Q: The target is the outer membrane transport energization protein TonB from Odoribacteraceae.

Target sequence: MSLFFLITLIFTFDQVHAIQKDKNIYSQEPYLYLNVDKLPRFKYKNMNVTDYLYSKMEWPNDLDGQFSMIVSFVVTKDGRVDNVKVEKSECDECNKEVIRVLMQMPGWKAGKVDNKNVDVKLYLPISFRLFDSSILPQ

Starting minibinder: MVNVDELIDQGKKAIRYLINTGLGKVGESDDKKDKELEGLALRQAKKQRIEELKENIDDEEVIEKVDKEMEKLIEELLQ

Modelled complex:
Amino acid sequence: MSLFFLITLIFTFDQVHAIQKDKNIYSQEPYLYLNVDKLPRFKYKNMNVTDYLYSKMEWPNDLDGQFSMIVSFVVTKDGRVDNVKVEKSECDECNKEVIRVLMQMPGWKAGKVDNKNVDVKLYLPISFRLFDSSILPQ
Amino acid sequence: MVNVDELIDQGKKAIRYLINTGLGKVGESDDKKDKELEGLALRQAKKQRIEELKENIDDEEVIEKVDKEMEKLIEELLQ
């Protein structure tokens, strides 16, 4: 290990203040799922998240096929959905509708650290079928 | 009496369900960012399942074994 490592330790107090200030400028940092005691949970009319999304999404009529996405979002300590971001998408024209529906989800229970509600960032894989009129199952 | 093999099977089915309903074909991309996103989503789903098990089962050794077997599956899928 080098002298650089030791110098870094000496600067910790002043560097911590600067780092915290920079984080406050940009945004609140929610907890990652690994660092919480309890994950947020979606509880709405005995639906899971996938059921809810399918029930609320409105798709363009001219797309057909199977598409998948990975979306990230924050469940706030108040149970709201915030900061929705499409991380990966096979259907870029679908992104706005997914964001709209996720932002409006009711029924999230906040995650917890030390028995306190906290903001938690989640990653949600979504798969959806855009229907061609010819062969879709019921 | 809790059947640990059945709980492991249920955990593995939950992971495979997530692949089939949301992730598509896990591990097909060599893109490092894609593999990181897939890993985050799969391990998040494992954590949710383990939390659910803890609500219903007091045996920590069983829960730890289920957790380990689900993690083993996730590692195999991400190769």
């Amino acid at each position: 290990m080098s002298l650089f490592f030791l110098i870094t330790l000496i600067f910790t107090f002043d560097q911590v203040h600067a780092i915290q200030k920079d984080k406050n400028i940009y945004s609140q940092e929610p907890y990652l799922y690994l660092n919480v005691d309890k994950l947020p949970r979606f509880k709405y009319k005995n639906m899971n998240v996938t059921d809810y999304l399918y029930s609320k999404m409105e798709w363009p009529n001219d797309l057909d096929g199977q598409f998948s996405m990975i979306v990230s979002f924050v469940v706030t300590k108040d149970g709201r959905v915030d900061n929705v971001k499409v991380e990966k998408s096979e259907c870029d024209e679908c992104n706005k509708e997914v964001i709209r529906v996720l932002m409006q989800m009711p029924g999230w229970k906040a995650g917890k650290v030390d028995n306190k509600n906290v903001d938690v960032k989640l990653y949600l894989p979504i798969s959806f079928r855009l229907f061609d009129s010819s062969i879709l199952p019921q | 009496m809790v059947n640990v093999d059945e709980l492991i099977d249920q955990g593995k089915k939950a992971i495979r369900y997530l692949i089939n309903t949301g992730l598509g074909k896990v591990g097909e991309s060599d893109d490092k960012k894609d593999k990181e996103l897939e890993g985050l989503a799969l391990r998040q789903a494992k954590k949710q399942r383990i939390e659910e098990l803890k609500e219903n089962i007091d045996d920590e050794e069983v829960i730890e074994k289920v957790d380990k077997e689900m993690e083993k599956l996730i590692e195999e899928l991400l190769q």

A: All structures and binding outcomes here are computed predictions, not measurements.

Q: On the binder, Y17 in helix 1 has no steady contact, while Q44 in helix 2 touches target Y33, L122 and Y123 and hydrogen-bonds to Y123's backbone. Is binding up, down or flat after Y17F/Q44E?

A: Predicted binding is far down, with no reliable pose. Placing a charge against largely hydrophobic residues may be costly, though the replacements are not separated.

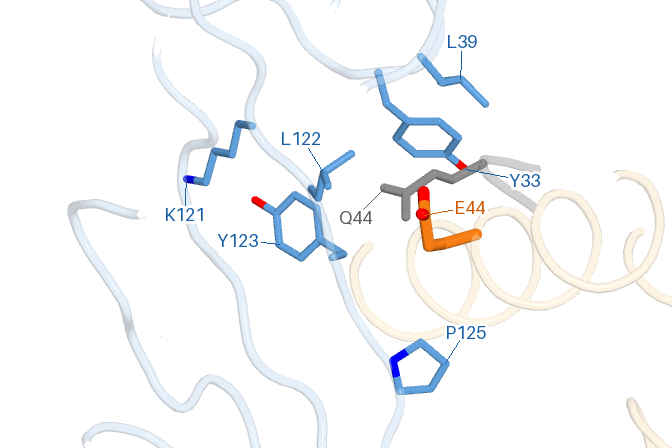
Q44E by target Y33, L122 and Y123, with the old side chain gray, the new orange and target residues blue. Here and below, any dashes link polar atoms that lie close in one sampled model; the text counts only contacts that most of the models share.

Q: In helix 2, L40 touches target Y33 and Y123, and R43 touches Y33. Does L40M/R43V make a better or worse binder?

A: A far worse one, by prediction. No dependable pose emerges, so contacts cannot explain why.

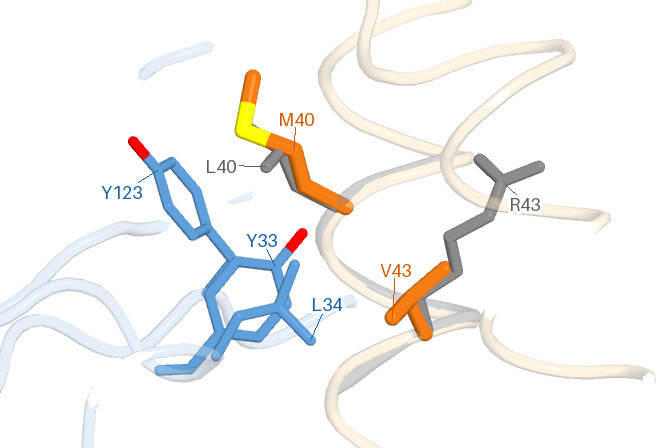
L40M/R43V beside target Y33, L34 and Y123.

Q: G22 in helix 1 grazes the target around S68 and P125. E51 in helix 2 meets target K38 and L39, hydrogen-bonding to L39's backbone. Does G22V/E51Y bring stronger binding than the parent's?

A: No, modelled binding weakens. V22 makes a backbone hydrogen bond to target S68 and touches P125, I126 and S127, but Y51 keeps only target K38. Losing L39 may outweigh the gains.

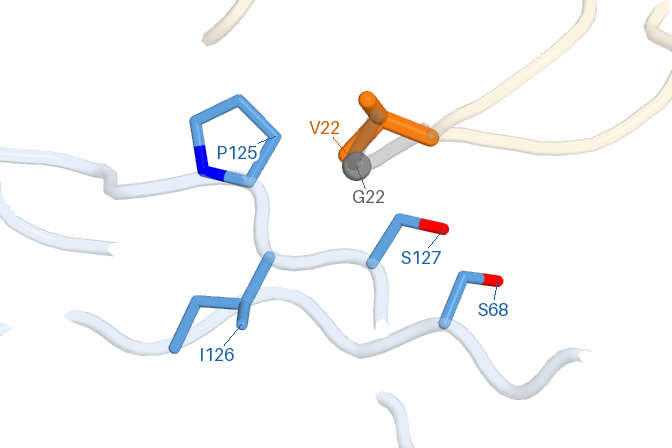
G22V among target S68, P125, I126 and S127.

Q: Q44E/E52V changes the glutamine bonded to target Y123 and a helix 2 glutamate that brushes target R41. Would this variant lose grip?

A: Yes, its predicted grip loosens greatly, and its placement is uncertain. Both variants containing E44 fare badly, which suggests, without proving, that the charge is responsible.

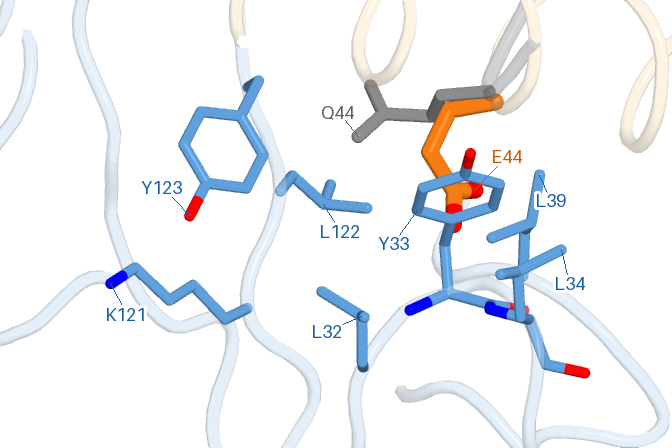
Q44E laid onto the parent's pose, near target Y33, L122 and Y123.

Q: Does Q44F, replacing that same glutamine against target Y33, L122 and Y123, give the target a stronger partner?

A: Yes, a stronger predicted partner, and the new parent. F44 keeps those neighbors, adds target L39 and L124, and trades the Y123 hydrogen bond for a backbone one to Y33. An aromatic ring probably fills this hydrophobic patch better than an amide.

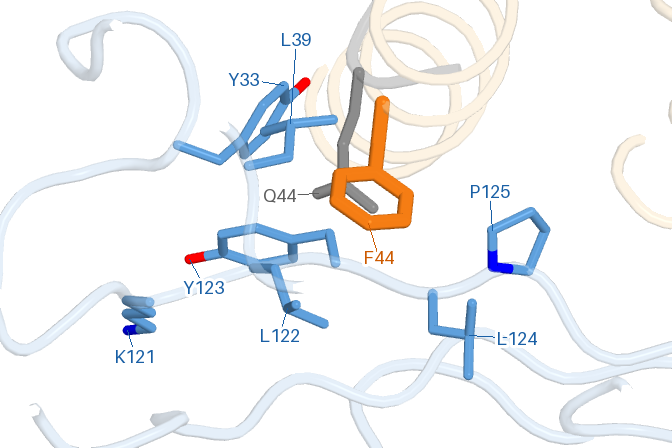
Q44F amid target Y33, L39, L122, Y123 and L124.

Q: V26 in the binder's loop touches target K88, S89 and E90, and A41 in helix 2 touches target I70 and P125. Up, down or flat after V26I/A41V?

A: Up in the predictions, and both carry forward. I26 rests against target M69, K88 and E90, while V41 adds target Y123. The loop's backbone gains hydrogen bonds to target S68 and E90. Slightly larger hydrophobic side chains may fit more snugly, though neither earns separate credit.

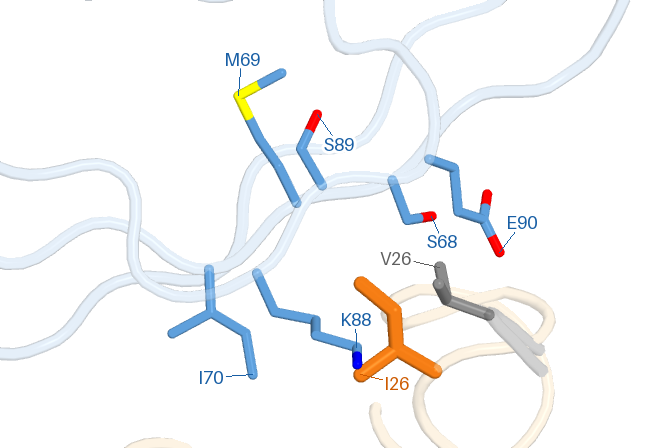
V26I near target M69, K88, S89 and E90.

Q: T21 in helix 1 skims target S68, and F44 occupies the hydrophobic patch. Is the binder better or worse with T21I/F44Q?

A: Worse, as modelled. I21 touches target S127 and bonds through its backbone to S68, but binder G22, G24 and K25 lose backbone hydrogen bonds. Q44 gives up target L39 and L124. Either set of losses could matter.

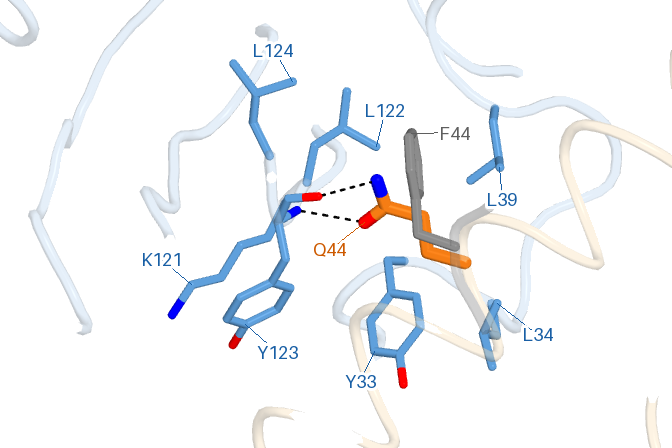
F44Q beside target Y33, L39, L122 and L124.

Q: I26 lies against target M69, K88 and E90, and F44 reaches target L39 and L124. Does I26L/F44Q strengthen binding?

A: No, computed binding weakens. L26 adds target S68 and I70 but loses its backbone bond to E90, and Q44 again covers less of the patch. The glutamine could account for the decline, leaving leucine's effect unclear.

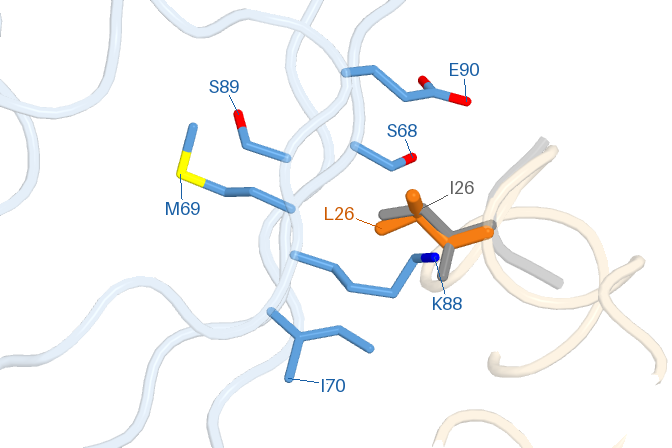
I26L among target S68, M69, I70, K88 and E90.

Q: Would F44Q alone, taking the ring away from target Y33, L39, L122 and L124, loosen the grip?

A: Yes, it is expected to loosen. Q44 recovers its bond to target Y123's backbone but misses L39 and L124. With the replacement isolated, hydrophobic coverage appears to be worth more than that bond.

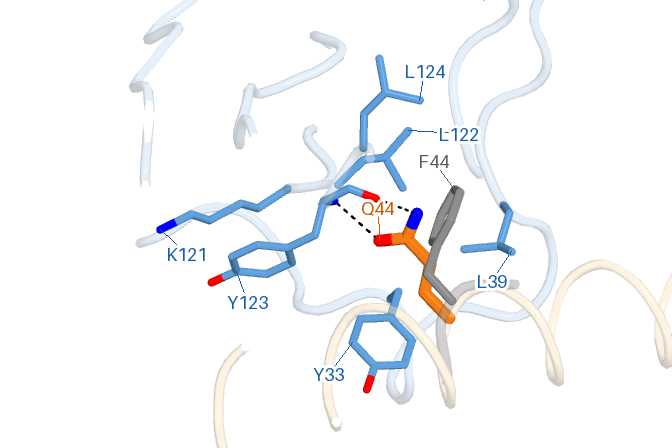
F44Q with target Y33, L39, Y123 and L124.

Q: K54 in helix 2 has no lasting target contact. Does K54E make a stronger partner?

A: No, a roughly equivalent one in the predictions, so the parent stays. E54 also makes no steady contact, which probably explains why reversing the charge matters little.

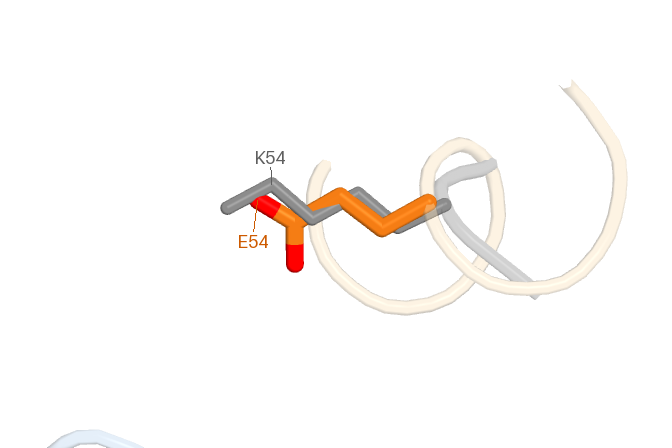
K54E, with no target residue close enough to draw.

Q: L40 touches target Y123 and bonds through its backbone to Y33. Q48, also in helix 2, touches target L39. Up, down or flat after L40I/Q48H?

A: Far down, with a different predicted pose. I40 merely grazes target K88, and H48 sits against target Y123. Isoleucine branches close to the backbone and may fit this helix poorly, but histidine could also drive the shift.

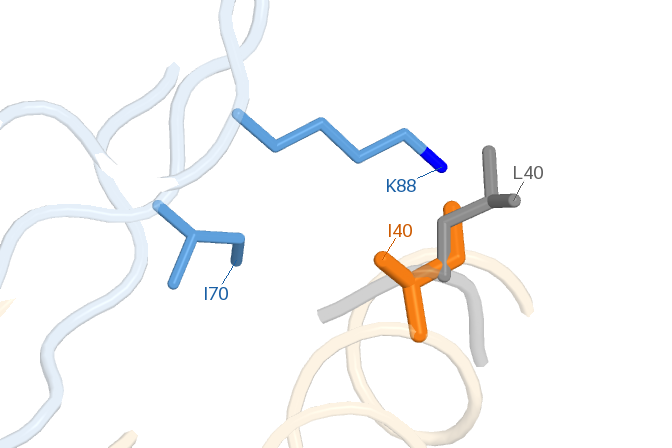
L40I near target I70 and K88, with the parent laid onto the new pose.

Q: In helix 1, L18 contacts target P125, and G22's backbone bonds to target S68. Does L18I/G22A make a better or worse binder?

A: A better one by prediction, and it becomes the parent. Both contacts persist, and binder L23 now meets target P125. Alanine may steady the helix more than glycine does, although the contacts change too little to settle the cause.

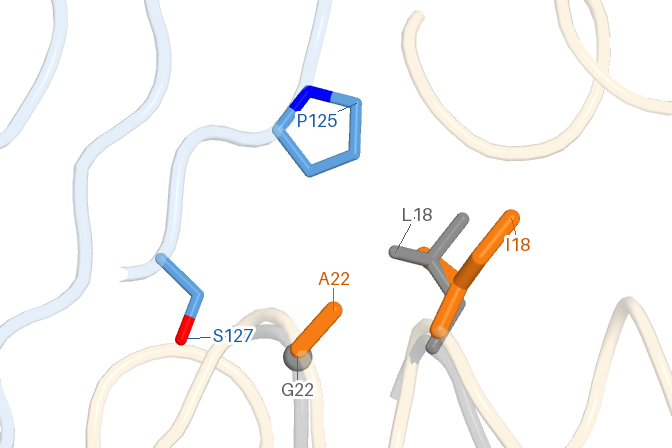
L18I/G22A beside target P125 and S127.

Q: L40 still engages target Y33 and Y123, while E55 in helix 2 forms a salt bridge with target R41. Does L40V/E55A bring stronger binding?

A: No, predicted binding weakens. V40 keeps target Y123, but binder positions 40 and 44 lose their backbone bonds to target Y33, and A55 cannot form the bridge. Either loss may contribute.

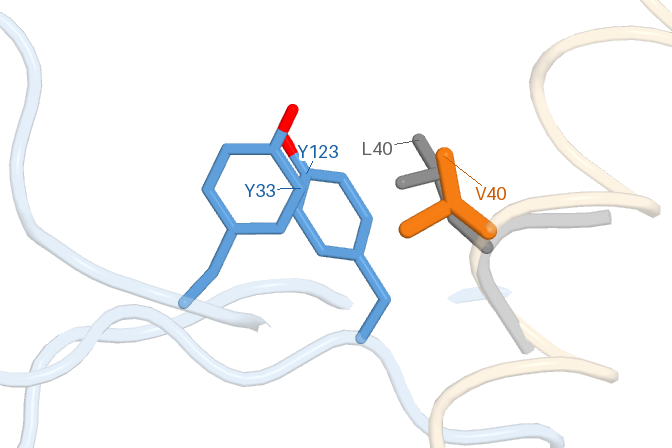
L40V next to target Y33 and Y123.

Q: In helix 2, D34 and E55 form salt bridges with target K88 and R41, respectively. Would D34R/E55Y lose grip?

A: Yes, the modelled grip loosens sharply, leaving no trustworthy pose. Removing both acids probably breaks the bridges, and arginine may repel target K88.

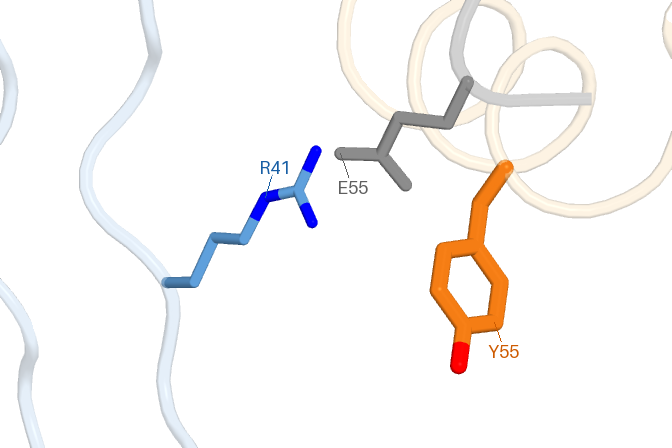
E55Y near target R41.

Q: V41 nestles against target I70, Y123 and P125, and F44 covers the hydrophobic patch. Does V41I/F44Q give the target a stronger partner?

A: No, a far weaker one, as computed. I41 keeps the same neighbors, but Q44 touches only target L122 and Y123, and binder L40 loses its bond to target Y33. Extra bulk at binder position 41 may compound the loss of the ring.

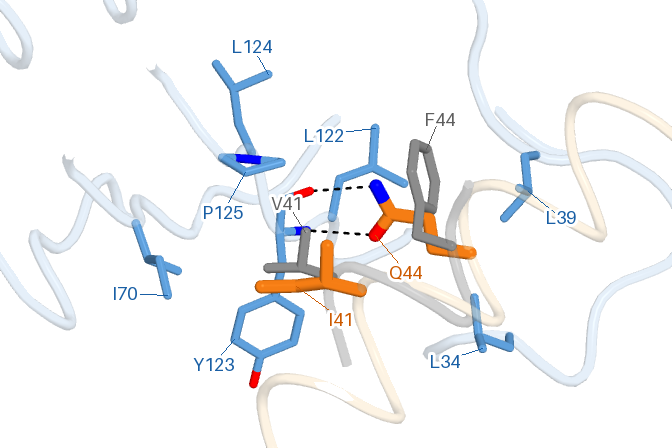
V41I/F44Q among target L39, I70, L122, Y123 and P125.

Q: G24 in the binder's loop bonds through its backbone to target S68. Up, down or flat after G24T?

A: Down, in the predictions. T24 has no steady contact, and binder K25 and I26 lose a backbone bond and packing, respectively, with target E90. Glycine probably permits a turn that threonine resists.

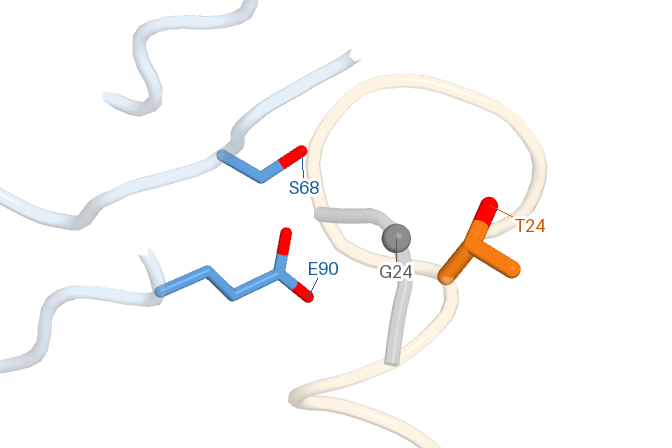
G24T with target S68 and E90.

Q: Which design comes out best overall?

A: The one carrying L18I/G22A/V26I/A41V/Q44F, predicted to bind far better than the start, with a confidently modelled interface.

Its sequence: MVNVDELIDQGKKAIRYIINTALGKIGESDDKKDKELEGLVLRFAKKQRIEELKENIDDEEVIEKVDKEMEKLIEELLQ

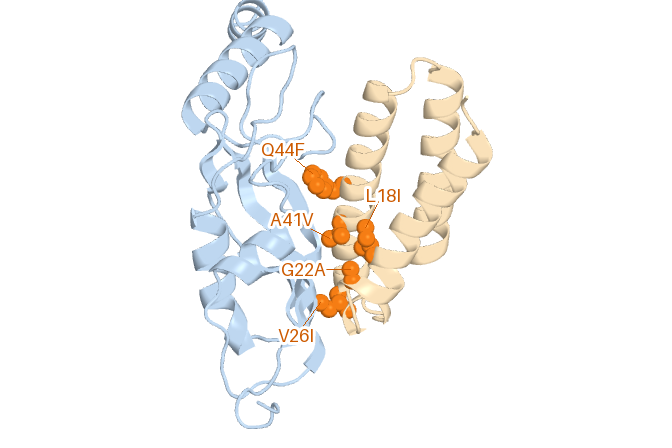
The final complex, target pale blue and binder pale orange, with side chains that differ from the start as orange spheres.

Q: What does this target want from a binder?

A: The predictions favor a hydrophobic center, most clearly an aromatic F44 against target Y33, L39, L122 and L124. Beside it, binder I18, L23, L37, L40 and a compact V41 cover target I70, Y123 and P125. They also favor a small A22, a flexible G24 and a hydrophobic I26, in a stretch whose backbone bonds to target S68 and E90. Around this center, the binder's acidic D34 pairs with target K88, its E51 and E55 pair with target R41, and its K47 bonds to target V36's backbone.

The predictions argue against glutamine at binder position 44 and threonine at 24. Less certainly, since these replacements come in pairs, they discourage glutamate at 44, replacing L40, enlarging V41 and removing the bridging acids.